Target, glutaredoxin-2 (mitochondrial-like isoform X1) from Styela clava: MDTVLMDSGLGFSIKMDKIEQFVNKEIKDNPVVVFSKSWCGYSGMAKTAFKDIGVKPKVIELDKIDDGAKIQQYLAKITGGNTVPRVFVHGKFIGGGSETRSMAKSGKLLELINKGA

Starting design, a 65-residue minibinder: DEAELHSLQRFNFDDGVPVALQVRRMRRRMQRAFDRLGFTREDRRIFRRGWLRGLRRALRARAAR

Modelled complex:
């Protein structure tokens, strides 16, 4: 692909948002990531789902960081929803609080975590 | 239902209605949504804990006005 014809300006490639880089790196580098808000009931359900199966996720509390709103905006773009939690396992979005809780109860969540290791 | 529970975490209080009445109404809506969704007793407890934190934050913000 010839980026020379667009040398000043595949703006997306050259001007990639630090927010996007942060999110993508966290998702890639951690087996389990939960983007959360500390006051959110559904976020609490996701965290409990991991606790019940003995897994400690990387938790990013969007209400406690300055860039939280921008992160949530980017998560809406890549997951199709602007609610929390947004839960990722081995780089793949698996859902919000209800989906995570259901997968934990069925044993599928632990299987997914272990197979991607 | 799930959208209803997300809505109940926004705490858009009406200034023309006593806050206590609005909170009571929100709690009834939450209970009905739990019933419709089939939340277990543990799931209700977990959700309510987060909801109460959100309520506390909203009440502090309102008092600061």

The site centred on target residues S38 to T48, where a loop bearing W39 and C40 ran into a helix bearing Y42 and M45, with T83 and the charged D52, E99, R101 and K105 nearby. The binder covered it mainly with helices 1 and 3. All structures and effects below were computed, and none was confirmed by experiment. Substituted positions always belong to the binder, and each mutant was compared with the parent sequence, the best design up to that point.

## Mutant 1

The substitutions were R to Y at position 53 and R to K at position 57. Both arginines, in helix 3, had rested against target W39, and R53 had hydrogen-bonded to the target's S38 backbone. Predicted affinity worsened. Y53 lay against S38 and W39 without that bond, and K57 only grazed target W39 and D63. Either loss may have outweighed a new contact between binder Q9 and W39.

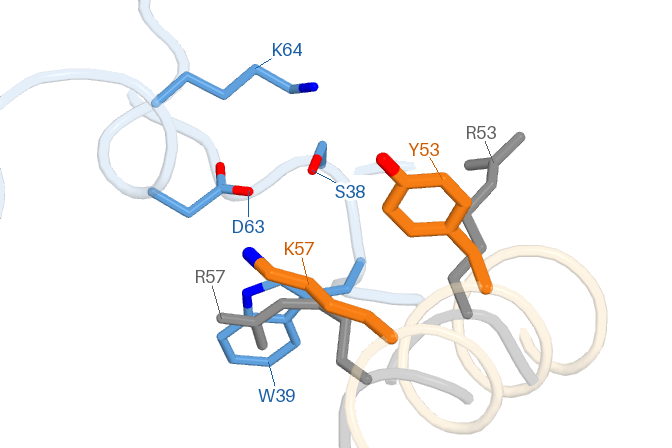
R to Y at position 53 and R to K at position 57 near target S38, W39, D63 and K64, with old side chains gray, new ones orange and target residues blue. Dashes in these pictures mark polar contacts in a single prediction; the text goes by what most predictions agree on, which may be fewer bonds.

## Mutant 2

F was changed to V at position 39, I to L at position 46 and F to A at position 47. The original residues had covered target Y42 and M45 (from loop position 39), G44, M45 and T48 (from 46), and G41 and Y42 (from 47). The parent sequence was predicted to remain by far the better binder. The mutant could not be placed reliably, plausibly because removing two aromatic rings hollowed out a hydrophobic patch.

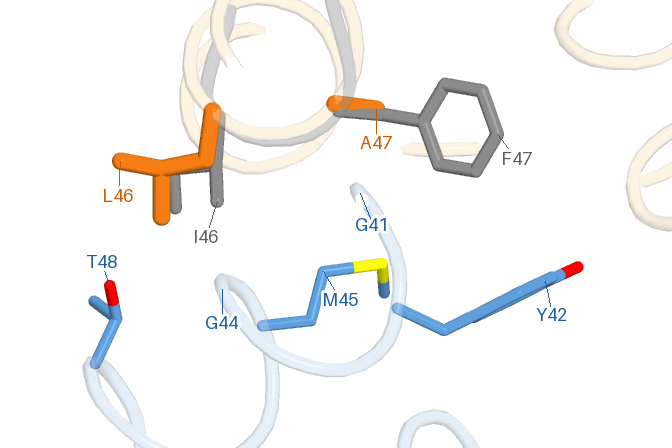
I to L at position 46 and F to A at position 47, overlaid on the parent pose by target G41, Y42, G44, M45 and T48.

## Mutant 3

This mutant combined Q to V at position 9, F to Y at position 39 and G to F at position 50. Q9 had touched target C40 and hydrogen-bonded to the G41 backbone, F39 had met target Y42 and M45, and G50 had skimmed target W39 to G41. Computed affinity declined steeply, and no dependable pose emerged. Valine cannot form a side-chain hydrogen bond, but the three effects could not be separated.

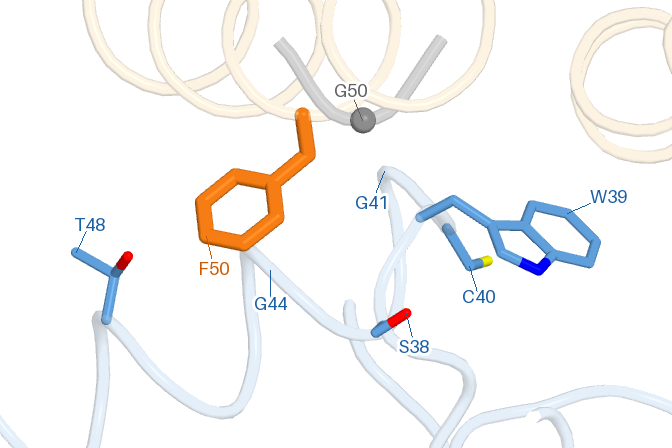
G to F at position 50 near target S38 to G41, G44 and T48.

## Mutant 4

The substitutions were E to A at position 2 and F to Y at position 39. Both old residues had contacted target Y42, with E2 also near target E99 and F39 on target M45. The expected effect on affinity was strongly detrimental, and the binding mode was unresolved. An added hydroxyl may suit the nonpolar contact at position 39 poorly, although it was never tested alone.

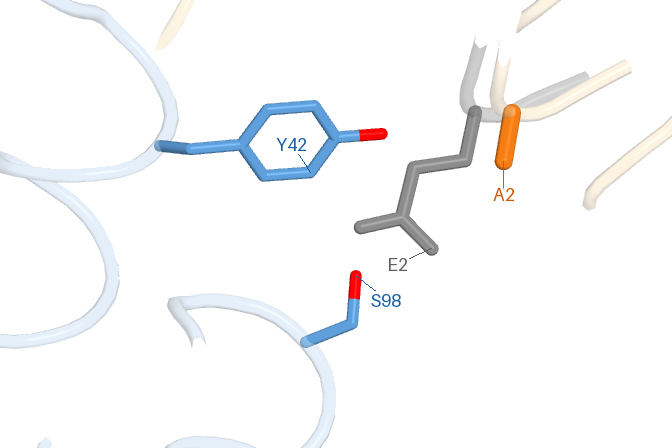
E to A at position 2, overlaid on the parent pose by target Y42 and S98.

## Mutant 5

L was changed to I at position 5 and R to H at position 53. L5, in helix 1, had leaned on target Y42, while R53 had engaged target S38 and W39. In silico, the pair lowered affinity sharply. No credible pose was available to explain this, though histidine may be too short to replace arginine's backbone bond.

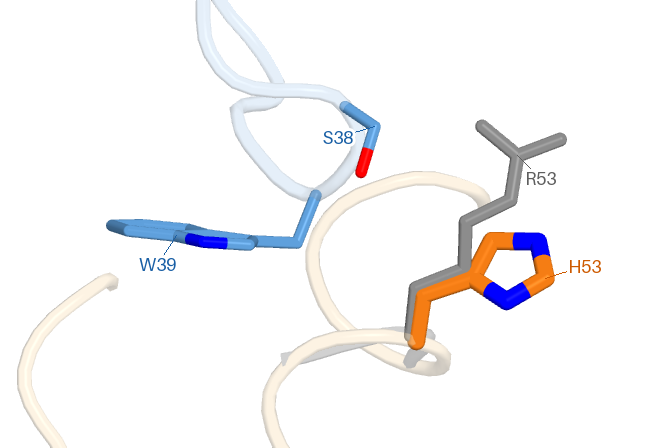
R to H at position 53, overlaid on the parent pose by target S38 and W39.

## Mutant 6

The substitutions were R to Q at position 10, in a loop, and M to K at position 26, in helix 2. Neither old residue had touched the target consistently. Predicted affinity improved, and this mutant became the parent sequence. Q10 brushed target W39 and K26 stayed clear of the interface, so the contacts did not explain the gain.

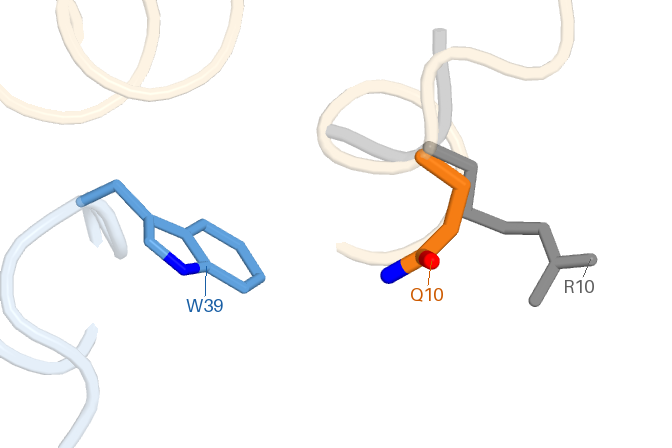
R to Q at position 10 beside target W39.

## Mutant 7

G was changed to Y at position 50, where helix 3 had only skimmed target W39, C40 and G41. The mutant was predicted to outperform the parent sequence and replaced it. Y50 settled against target S38 to G41 and G44. Its ring probably filled space over the two target glycines, which leave the backbone accessible. Mutant 3 had also placed a ring here, but its other substitutions may have masked any benefit.

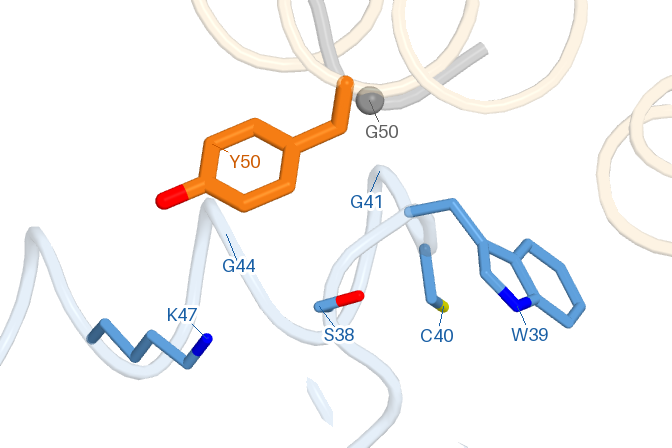
G to Y at position 50 near target S38 to G41, G44 and K47.

## Mutant 8

This mutant combined A to P at position 3, H to Q at position 6 and E to R at position 42. A3 had no stable contact, H6 had met target Y42 and T83, and E42 had lain near the like-charged target D52. Computed affinity improved over the parent sequence, and all three substitutions were carried forward.

P3 made no lasting contact. Q6 kept histidine's partners and added a hydrogen bond to the target's V84 backbone, while R42 formed a salt bridge with D52. Binder E2 stopped packing against target Y42, whereas binder D1 now met target Y42 and G96 and bonded to the G97 backbone. The added bonds and relief of repulsion may all have contributed.

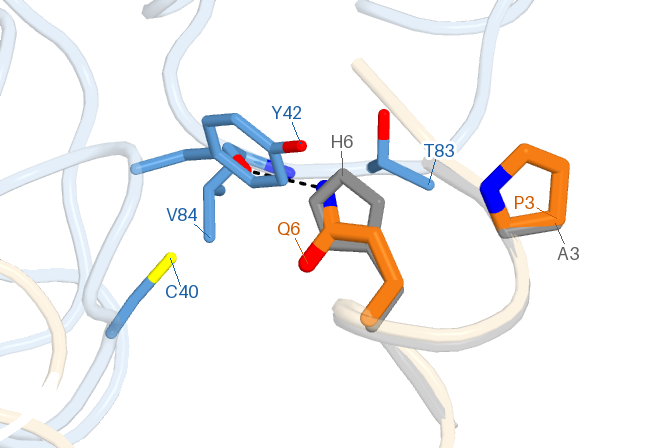
H to Q at position 6 and A to P at position 3 near target C40, Y42, T83 and V84.

## Mutant 9

The substitutions were D to S at position 1 and R to P at position 42. D1 had touched target Y42 and G96 and hydrogen-bonded to G97 and S98, close to E99, while R42 had paired with target D52. The expected effect on affinity was detrimental. S1 disengaged and P42 only brushed target R101, so the loss of either polar anchor could have been responsible.

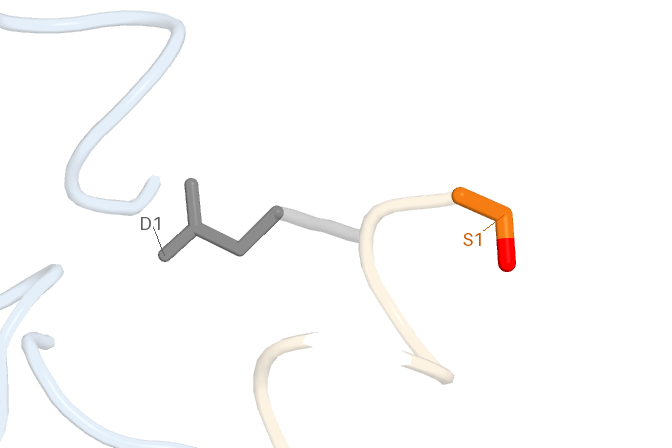
D to S at position 1, with the parent laid onto the new pose and no target residue near enough to draw.

## Mutant 10

L was changed to I at position 5, which had rested on target Y42. In silico, this alone lowered affinity greatly. I5 still reached Y42, but binder Q6, D43 and I46 lost contacts with target T83, K105 and M45, respectively. Branching next to the helix backbone may have shifted the binder, which could also account for mutant 5.

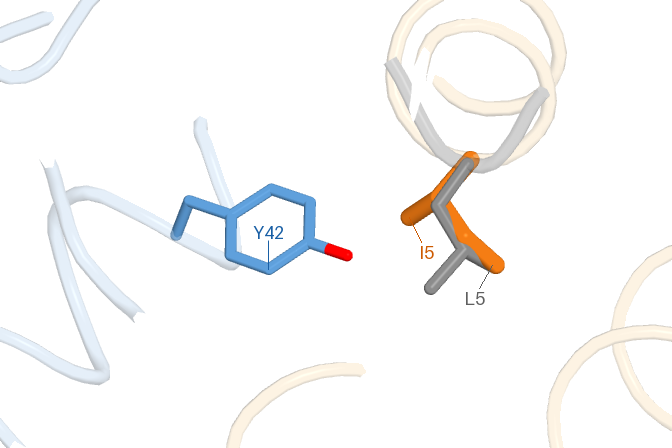
L to I at position 5 beside target Y42.

## Mutant 11

The substitutions were E to T at position 2 and F to I at position 39. The E2 backbone had hydrogen-bonded to target Y42, and F39 had covered target Y42 and M45. Predicted affinity worsened. T2 kept the bond and added another to Y42, but I39 left the target and binder D43 lost its salt bridge to target K105. The missing ring seemed the likelier cause.

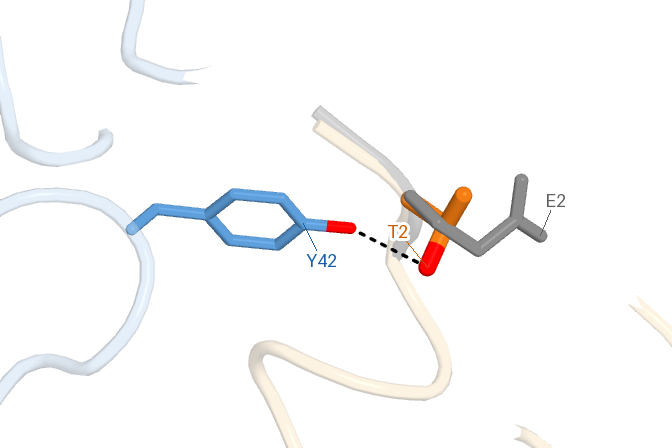
E to T at position 2 beside target Y42.

## Mutant 12

This mutant combined T to D at position 40, G to P at position 54 and R to H at position 57. T40 had grazed target K105, G54 had grazed target W39, and R57 had lain against W39. The parent sequence was predicted to stay well ahead as a binder. D40 formed salt bridges with target R101 and K105, but P54 gained nothing, H57 disengaged, and binder Q6 lost its bond to target V84. Proline may have distorted helix 3, overriding the favorable charge pairing.

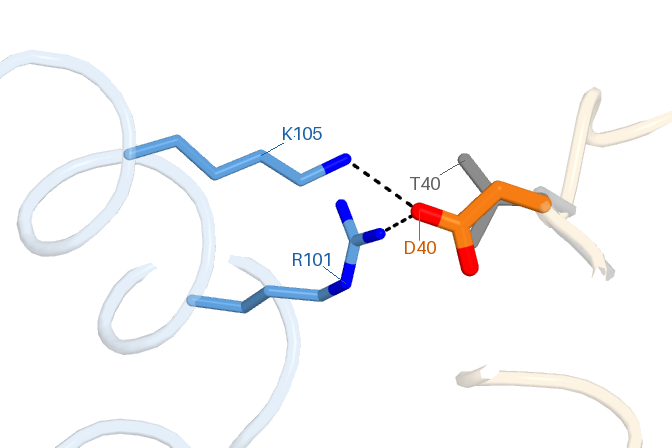
T to D at position 40 near target R101 and K105.

## Mutant 13

D was changed to E at position 1, which had engaged target Y42 and G96 to S98. Computed affinity showed a large decline from the parent sequence. E1 kept most contacts but lost the bond to the S98 backbone, and binder Q6 lost its bond to target V84. Because charge was unchanged, side-chain length appeared to matter here.

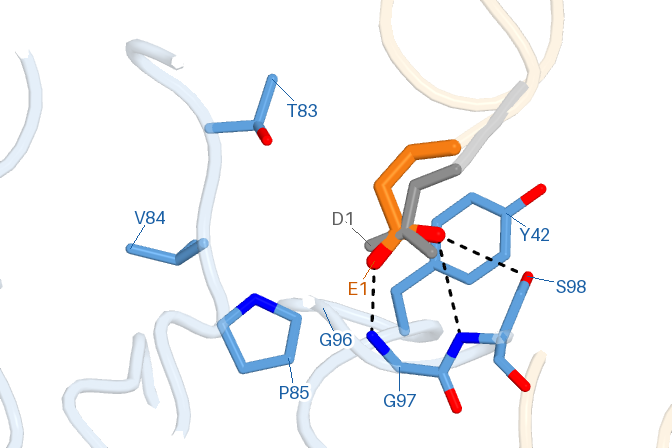
D to E at position 1 near target Y42, T83 to P85 and G96 to S98.

## Mutant 14

The substitutions were D to F at position 1, L to V at position 37 and R to Q at position 53. D1 had bonded to target G97 and S98, L37 in helix 2 had brushed target Y42, and R53 had engaged target S38 and W39. The expected effect on affinity was severely detrimental. F1 touched Y42 and bonded to S98 only through its backbone, V37 made no stable contact, and Q53 scarcely reached S38 and W39. Lost side-chain hydrogen bonds probably contributed.

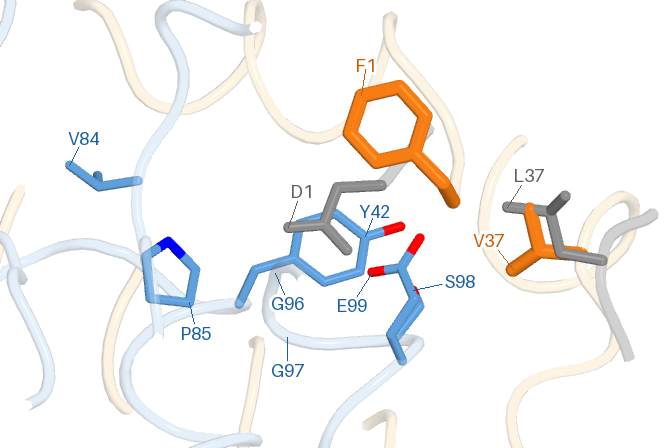
D to F at position 1 and L to V at position 37 near target Y42, V84, P85 and G96 to E99.

## Mutant 15

Y was changed to H at position 50, where tyrosine had covered target S38 to G41 and G44. In silico, affinity was essentially unaltered, and the parent sequence was retained. H50 kept all these contacts except S38, suggesting that a smaller ring sufficed. Binder D43 lost its salt bridge to target K105 without evident cost.

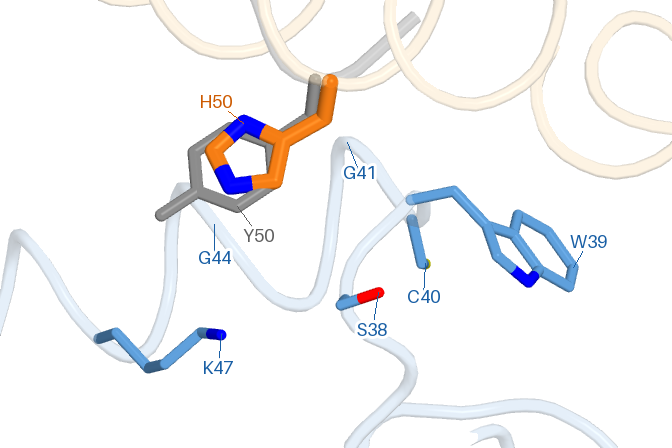
Y to H at position 50 near target S38 to G41, G44 and K47.

## Mutant 16

This mutant combined F to L at position 39, T to S at position 40 and R to V at position 57. The old residues had met target Y42 and M45, K105 (lightly) and W39, respectively. Predicted affinity worsened. S40 still grazed K105, but L39 and V57 both fell out of contact, perhaps for lack of reach.

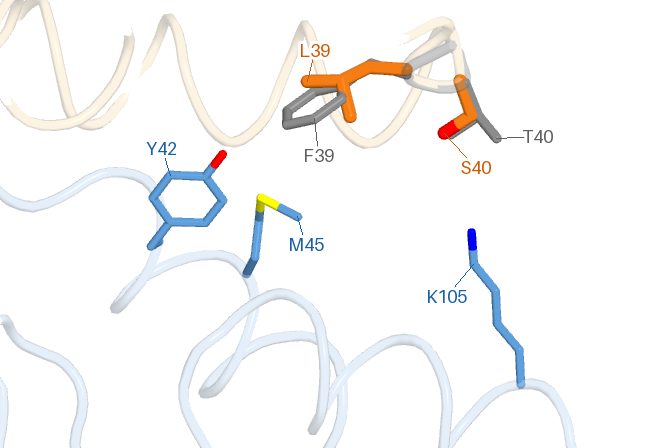
F to L at position 39 and T to S at position 40 near target Y42, M45 and K105.

## Mutant 17

The substitutions were D to N at position 1 and R to E at position 57. D1 had engaged target Y42 and G96 to S98, and R57 had rested on target W39. The parent sequence was predicted to be much the better binder. N1 disengaged, while binder E2 moved against target Y42 and S98, near E99. E57 approached the like-charged target D63, so repulsion may have compounded the loss of the terminal anchor.

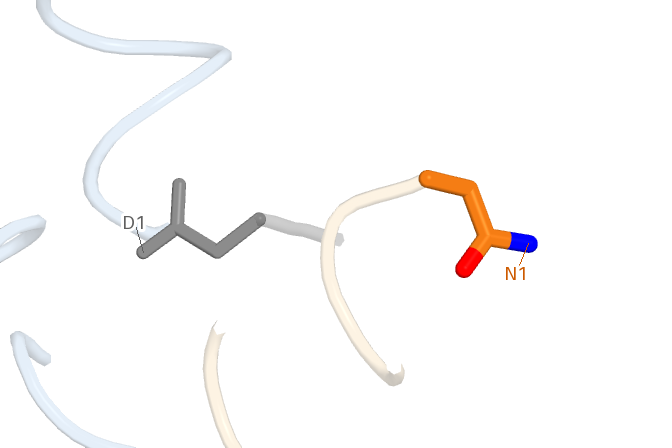
D to N at position 1, with the parent laid onto the new pose and no target residue within drawing range.

## Mutant 18

Q was changed to E at position 9 and G to N at position 54. Q9 had touched target W39 and C40 and bonded to the G41 backbone, while G54 had skimmed W39. Computed affinity fell far below that of the parent sequence. E9 kept C40 and G41 but lost W39, which N54 now touched and hydrogen-bonded. Binder Q6, D43 and Y50 lost contacts with target T83, K105 and S38, respectively, while others formed. Charge at position 9 or bulk at 54 may have displaced the binder.

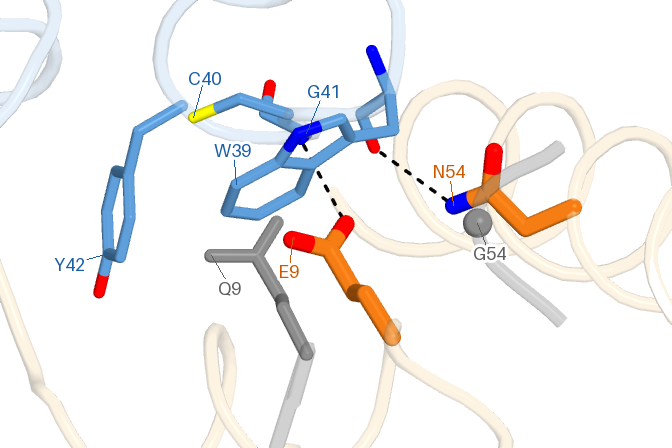
Q to E at position 9 and G to N at position 54 near target W39 to Y42.

## Final design

The best design was mutant 8, which retained the substitutions of mutants 6 and 7: DEPELQSLQQFNFDDGVPVALQVRRKRRRMQRAFDRLGFTRRDRRIFRRYWLRGLRRALRARAAR

Its interface was modelled with confidence, and it was predicted to bind far better than the starting design.

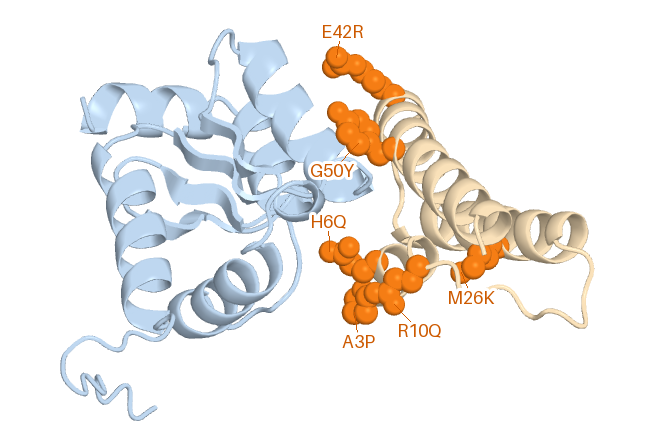
The final complex, with the target pale blue, the binder pale orange and side chains that differ from the start shown as orange spheres.

The predictions favored nonpolar cover of the target's G41 to T48 helix by binder L5, F39, I46 and F47, with a tyrosine or histidine ring at position 50 over target W39 to G41 and G44. Around this core they favored side chains able to reach the target backbone: binder D1 to G97 and S98, Q6 to V84, Q9 to G41 and R53 to S38. Binder R57 rested on target W39, and complementary charges paired binder R42 with target D52 and binder D43 with target R101 and K105.

The clearest changes to avoid were the seemingly conservative D to E at position 1 and L to I at position 5, each very costly alone in the models. Replacing binder Q9, F39, R53 or R57, or introducing proline at position 42 or 54, was also disfavored, although these were only tested alongside other substitutions.